The target, an FlgO domain-containing protein from Leptospirillum: MEKRKLKNGRRPAVWTALAAGALSVLAGCQTTPAVPYVPPKETGVTFPTEPSETLGSLVDRMGKQLEDILDRTSGGEIGLYVAIVKYTDSGGVAHSFGRVLALKLGEKLAKTGRYHVIDPGRIHQALRQEALNQGIVDTRSVVRAARKAGADRVVLGSYTDLGPQIELNTRVIRISDGFVLGQFSEAVDRGSAIMNLIHVGP

The starting design, a 77-residue minibinder: SEEELERRYKRLFRREMRRSEEARDPFGDNLDDPSLFVEGNRLLFIVKDNDGKEWFVVFYYDPDEDKLTPLHETNPL

Here is the predicted structure of the unmutated complex.
Amino acid sequence: MEKRKLKNGRRPAVWTALAAGALSVLAGCQTTPAVPYVPPKETGVTFPTEPSETLGSLVDRMGKQLEDILDRTSGGEIGLYVAIVKYTDSGGVAHSFGRVLALKLGEKLAKTGRYHVIDPGRIHQALRQEALNQGIVDTRSVVRAARKAGADRVVLGSYTDLGPQIELNTRVIRISDGFVLGQFSEAVDRGSAIMNLIHVGP
Amino acid sequence: SEEELERRYKRLFRREMRRSEEARDPFGDNLDDPSLFVEGNRLLFIVKDNDGKEWFVVFYYDPDEDKLTPLHETNPL
Repeated sequence: MEKRKLKNGRRPAVWTALAAGALSVLAGCQTTPAVPYVPPKETGVTFPTEPSETLGSLVDRMGKQLEDILDRTSGGEIGLYVAIVKYTDSGGVAHSFGRVLALKLGEKLAKTGRYHVIDPGRIHQALRQEALNQGIVDTRSVVRAARKAGADRVVLGSYTDLGPQIELNTRVIRISDGFVLGQFSEAVDRGSAIMNLIHVGP
Repeated sequence: SEEELERRYKRLFRREMRRSEEARDPFGDNLDDPSLFVEGNRLLFIVKDNDGKEWFVVFYYDPDEDKLTPLHETNPL
């Protein structure tokens, strides 16, 4: 229950949260916008005590495979420029999960000191320009956008919610000729932490 | 503008996080500089604690009430 507040001026009783049992409403909700109104439960933020696989552990696993492909195919060159595109679901939508995953993979690559990671804003703006100019987004469009952003390699990924698990698929493309240098899959259990990131979007 | 909206979202976020914190304040001044990802009325914030560990929480933004409501517990990133 949420009180109409507060138009009375000040916020005298800071909305100490109602610990509403509406939490079951969140479980399995597909974030379909049919009912976007979510009743307030609490004004505060709580911390979980039960572990679930985090984005960080997923990034560690995926990052190792990505580094392996890039290292094997660098030809001994260091300082190659790598663009990592936000991951998208099967419908082509990148939720916050896909954006944060790409960001964290880039941070992991940058920490190696062997690669220059292109700013996510630059690659995503270049991709938007390609979509406006071409009307479609395909592999050629991504390669053109990545080239314009100054990349030597582009990392493309997608994810599919298979029910018990989410499967992620990643390809690494060399910009000079468009060849796929390698690809890999990873799976992550549908834990509450990962699903909170995915459920942010439509 | 989009910058003004982001500043508003971050201000509301700081208010909500400070209201809910125990006396210890695990995030400190890091609440002034979260990462923010916007998807409609759902706002993903990523913030470091005082030890540098990253955490995230998603809020629902109610435009009529101009307020944030957390959709889940704050999770380690």

The site on the target includes a loop from Glu42 to Pro48, a short stretch from Thr54 to Gly56, and two largely helical regions, His95 to Lys104 and Ala193 to His199. Every mutation below is in the binder and is judged against the best design so far. All structures and effects on binding come from computation, and none has been measured.

## Design 1

Q: What does Glu73→Ala, in a binder loop, do to the starting design?

A: Computed binding goes down. Glu73 lies against target Thr46, Phe47 and Pro48, and alanine is probably too short to cover them. The variant cannot be placed reliably, so its contacts are unknown. Glu73 stays.

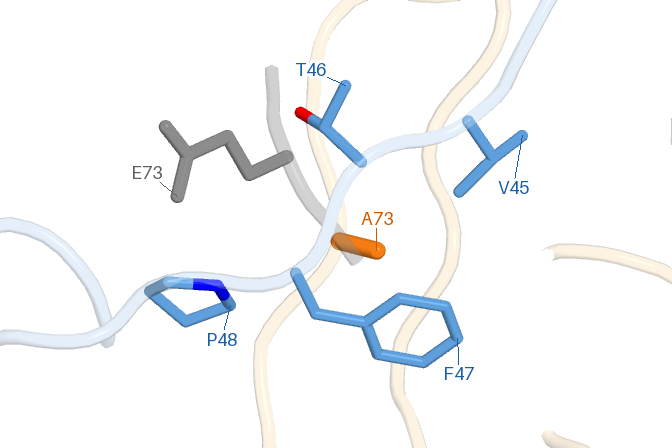
Glu73→Ala laid onto the earlier pose, with the old side chain gray, the new one orange and target Val45 to Pro48 blue. Here and below, any dashes link polar atoms that lie close in one sampled model; the discussion ignores those that don't recur across predictions.

## Design 2

Q: How does the neighbouring mutation Thr74→Val fare?

A: Computed binding goes up sharply, making this the best design so far. Both residues touch target Val45 and Phe47 and share a backbone hydrogen bond with Thr46. Valine replaces a hydroxyl with a methyl, which likely suits those nonpolar neighbours. Among other changes, binder Ala23 and Pro70 now meet target Phe47 and Val45, respectively.

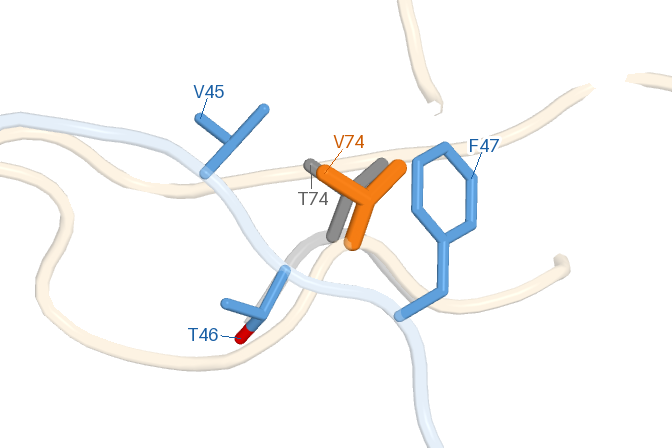
Thr74→Val beside target Val45, Thr46 and Phe47.

## Design 3

Q: With Val74 in place, what follows from Leu77→Glu at the binder's C-terminus?

A: Computed binding goes far down, and leucine stays. Leu77 rests on target Leu55 and forms backbone hydrogen bonds with Leu55 and Gly56. The variant has no dependable pose, but a charged side chain is plausibly a poor partner for the target's leucine.

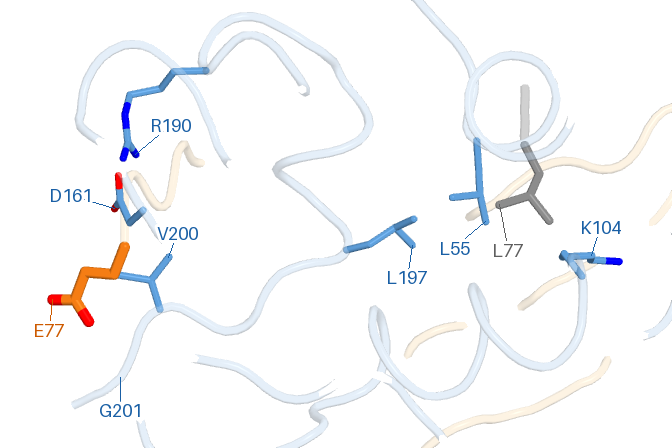
Leu77→Glu laid onto the earlier pose, near target Leu55, Lys104 and Leu197.

## Design 4

Q: What is the effect of Glu16→Asn in the first helix?

A: Computed binding holds about level. Glu16 only grazes target Gly44, while asparagine hydrogen-bonds to the backbone of target Thr43. That bond may simply replace one to water. The mutation is not kept.

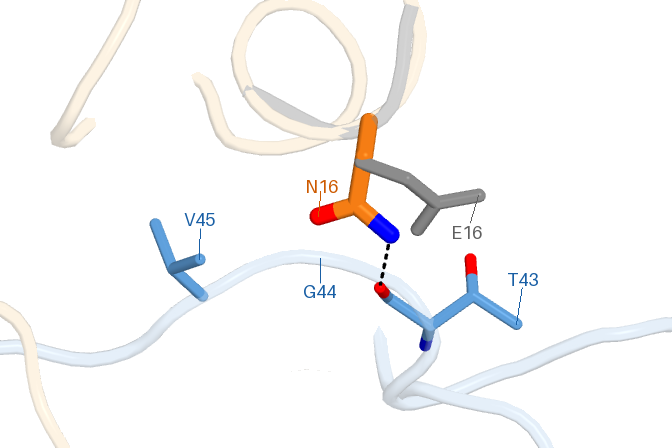
Glu16→Asn near target Thr43, Gly44 and Val45, with the old binder laid onto the new pose.

## Design 5

Q: What happens with Arg19→Lys, further along that helix?

A: Computed binding goes up, and Lys19 joins Val74 in the best design so far. Arginine brushes target Thr43, whereas lysine brushes Glu42, Thr43 and Gly44. Its positive charge may sit better near Glu42, though such faint contacts do not settle the cause.

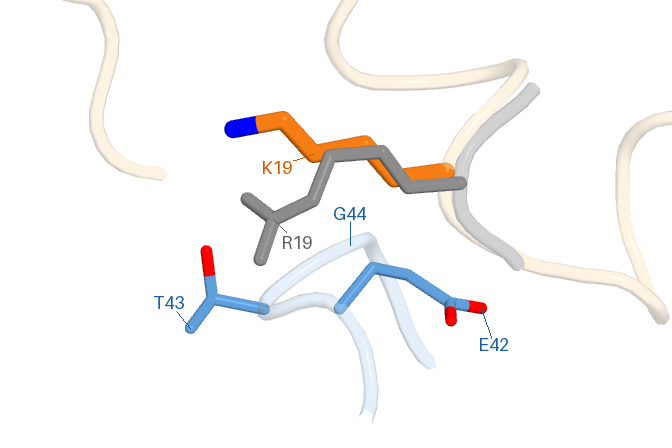
Arg19→Lys beside target Glu42, Thr43 and Gly44.

## Design 6

Q: How does Leu44→Val in the second strand compare?

A: It sends computed binding down steeply. Leu44 spans target Ser96 and Leu197, but the shorter valine reaches only Ser96. The lost hydrophobic contact is a likely cause, although binder Ser20 also lets go of target Val45. Leucine is retained.

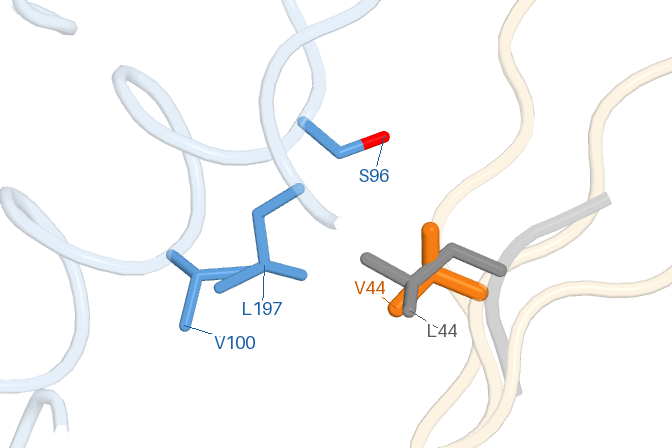
Leu44→Val with target Ser96, Val100 and Leu197.

## Design 7

Q: What comes of Ser35→Met in the first strand?

A: Computed binding is essentially unchanged. Serine has no lasting target contact, and methionine reaches target Leu103. However, binder Phe37 loses Leu103 and binder Arg42 loses its hydrogen bond to target His199, perhaps cancelling any gain. Ser35 stays.

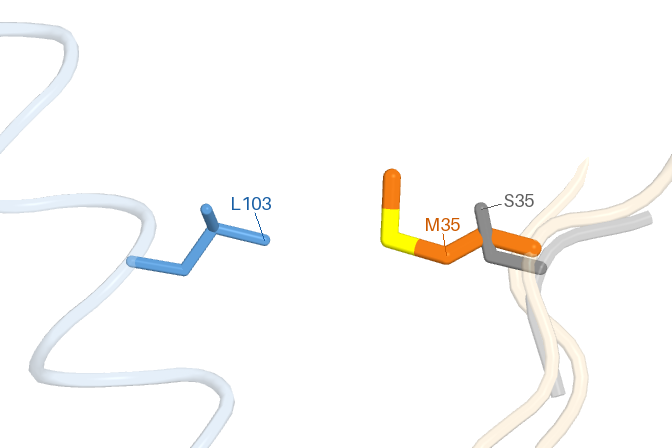
Ser35→Met beside target Leu103.

## Design 8

Q: What does the loop mutation His72→Ser do?

A: It leaves computed binding about the same and is set aside. Either side chain touches target Asn196, suggesting that the ring is dispensable. Binder Arg42 meanwhile trades its hydrogen bond to target His199 for one to the Asn196 backbone.

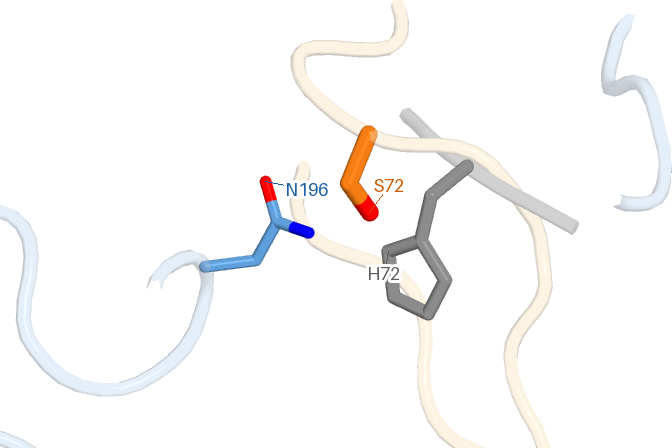
His72→Ser beside target Asn196.

## Design 9

Q: How does Pro26→Arg in the second helix fare?

A: Computed binding goes up. Proline makes no consistent target contact, while arginine lies against target Phe47. A long, cationic side chain suits an aromatic ring, which may outweigh binder Ser20 losing its contacts with target Val45. The best design so far now carries Lys19, Arg26 and Val74.

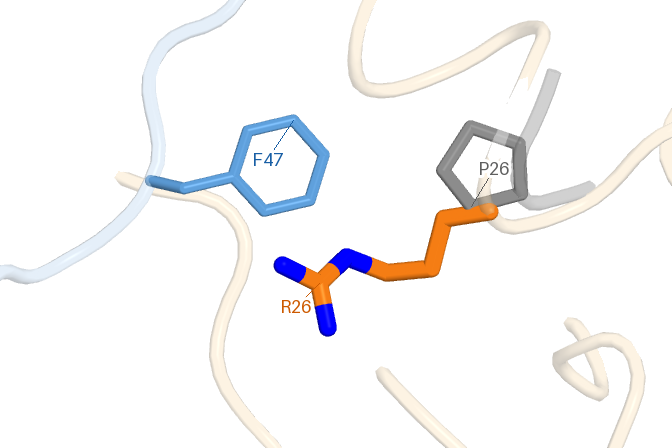
Pro26→Arg beside target Phe47.

## Design 10

Q: Back at the C-terminus, what results from Leu77→Phe?

A: Computed binding goes down. Phenylalanine preserves leucine's contacts, adds a backbone hydrogen bond to target Thr54 and presses on target Gly56, Val100 and Lys104. Yet binder Phe56 loses target Asn196, so the bulky ring may disturb the surrounding fit. Leu77 remains.

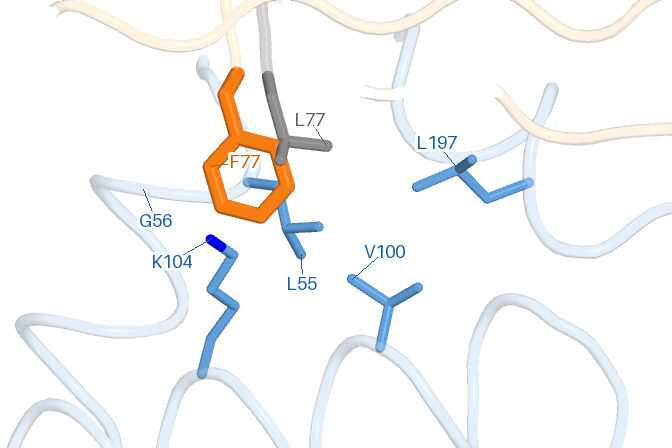
Leu77→Phe among target Leu55, Gly56, Val100 and Lys104.

## Design 11

Q: What does Ser35→Met do now that the binder has Arg26?

A: Computed binding again hardly moves. Methionine touches target Leu103 where serine has no steady partner, this time without losses elsewhere. The added contact therefore seems worth little, and Ser35 stays.

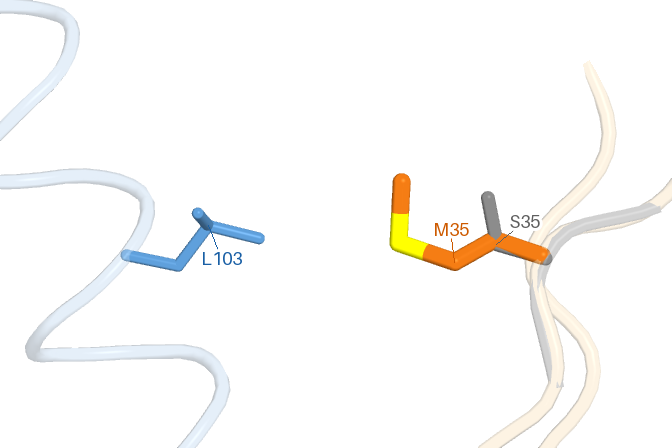
Ser35→Met near target Leu103, with the old binder laid onto the new pose.

## Design 12

Q: What is the effect of Lys67→Arg in the fourth strand?

A: There is no appreciable change in computed binding. Both residues are positive, and neither steadily engages the target. Lysine is kept.

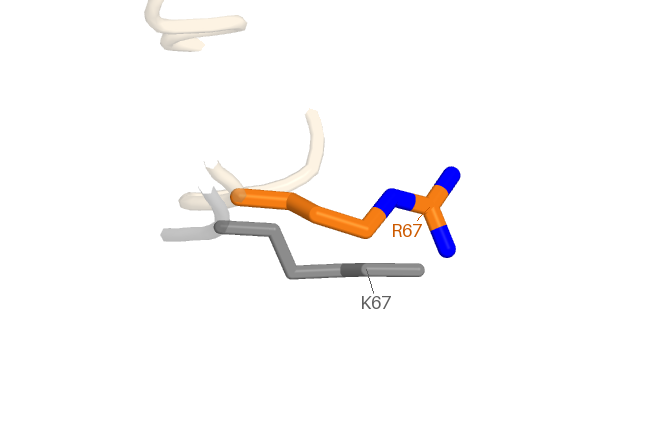
Lys67→Arg, with no target residue close enough to draw.

## Design 13

Q: How does Val58→Ala in the third strand compare?

A: Computed binding stays about level. Valine only skims target Asn196, so little is presumably lost when alanine falls out of reach. A few contacts rearrange elsewhere, and the mutation is not carried forward.

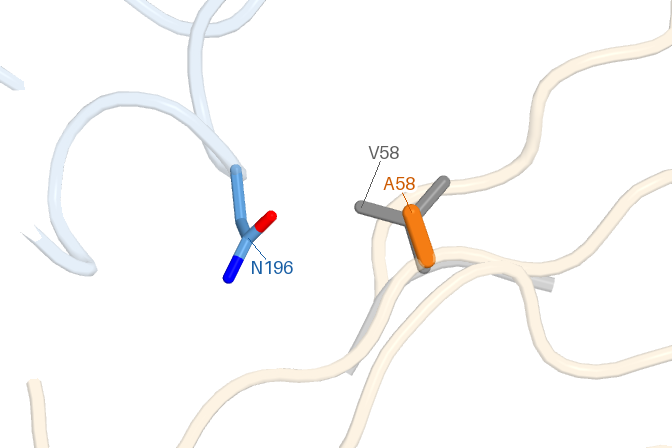
Val58→Ala near target Asn196.

## Design 14

Q: What happens with Phe37→Leu in the first strand?

A: Computed binding is much the same, and Phe37 stays. The ring sits on target Val100, whereas leucine lightly touches Ser96, Arg99, Val100 and Pro202. Binder Glu39 loses target His95 but gains Pro202, one of several exchanges that may balance out.

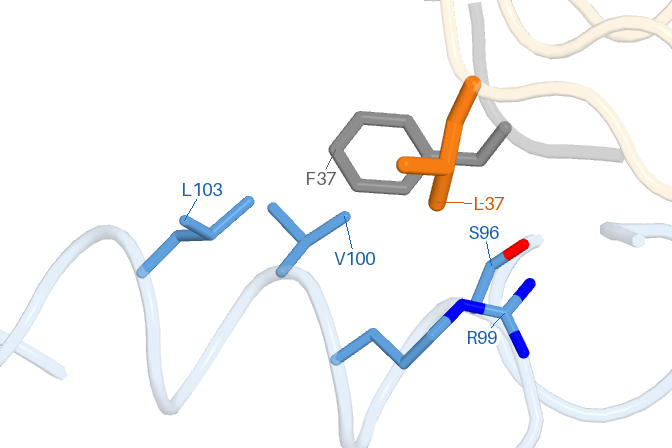
Phe37→Leu among target Ser96, Arg99, Val100 and Leu103.

## Design 15

Q: What follows from Ser20→Thr, in the loop after the first helix?

A: Computed binding shows no clear change. Serine bonds backbone to backbone with target Thr43, while threonine touches target Val45 and hydrogen-bonds to its backbone. The pose shifts too, apparently to a comparable arrangement. Serine is retained.

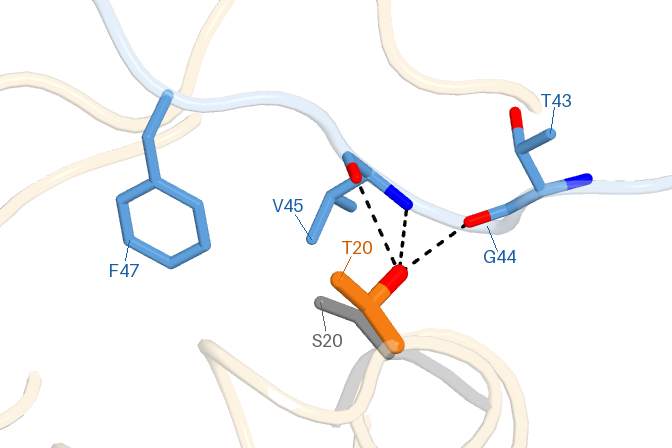
Ser20→Thr beside target Thr43, Gly44, Val45 and Phe47.

## Design 16

Q: What does Glu22→Asp in the second helix do?

A: It leaves computed binding roughly where it is. Both acids touch target Phe47, so the extra length of glutamate seems unimportant. Glu22 stays.

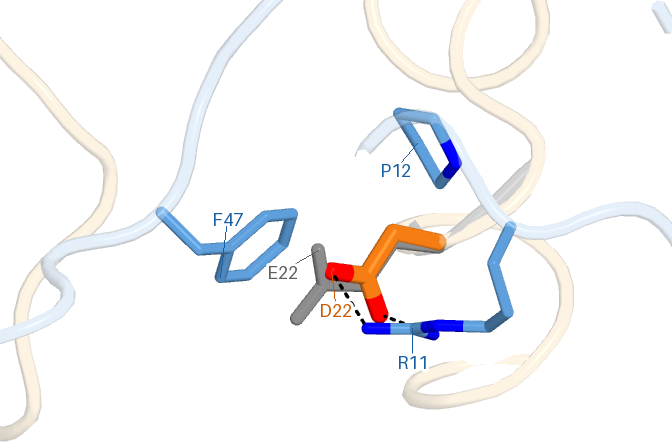
Glu22→Asp near target Arg11, Pro12 and Phe47, with the old binder laid onto the new pose.

## Design 17

Q: How does Leu44→Arg in the second strand fare?

A: Computed binding goes down a long way, and the mutation is dropped. Leucine nestles against target Ser96 and Leu197. Arginine still touches Leu197 and hydrogen-bonds to its backbone and to Ser96, but those bonds probably cannot repay the cost of burying a charge. Together with the valine result, this suggests a need for both reach and nonpolar character.

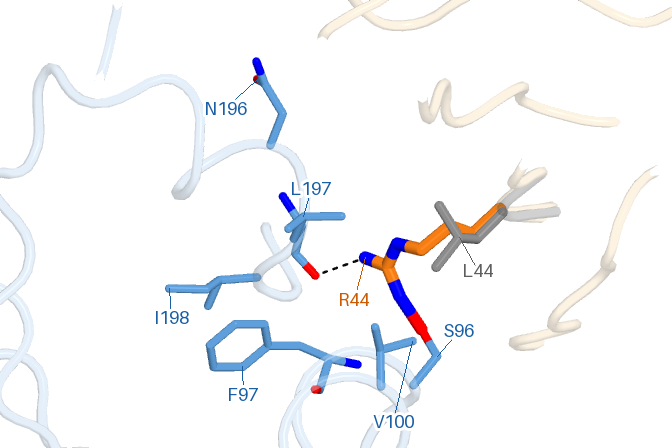
Leu44→Arg among target Ser96, Phe97, Val100 and Leu197.

## The resulting binder

The best design overall is design 9, combining Arg19→Lys, Pro26→Arg and Thr74→Val. Its computed binding is far above that of the start, and its interface is predicted with confidence.

Its sequence: SEEELERRYKRLFRREMRKSEEARDRFGDNLDDPSLFVEGNRLLFIVKDNDGKEWFVVFYYDPDEDKLTPLHEVNPL

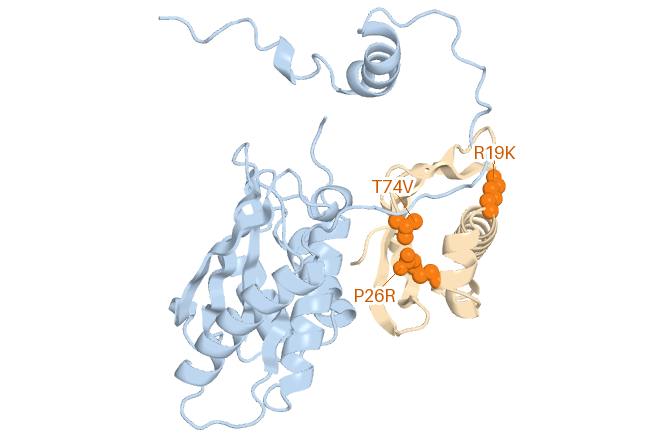
The final complex, with the target pale blue, the binder pale orange and the side chains that differ from the start as orange spheres.

## What this target wants

The predictions favor close cover of target Val45 and Phe47. That means nonpolar valine at binder position 74, with its backbone bonded to target Thr46, and side chains long enough to reach Phe47, such as binder Arg26 and Glu73. At the edge of that target loop, lysine is preferred to arginine at binder position 19.

Elsewhere they favor medium-sized aliphatic side chains: binder Leu44 against target Ser96 and Leu197, and binder Leu77 against target Leu55. The modelled interface also includes hydrogen bonds from binder Glu39 to target His95, Ser96 and His199, and a salt bridge from binder Glu54 to target Lys104, though no mutation tests those two positions.

The changes to avoid in the binder, by these predictions, are charge at 44 or 77, shorter side chains at 44 or 73, and an aromatic ring at 77. Extra contacts alone, as at positions 16 and 35, need not raise computed binding.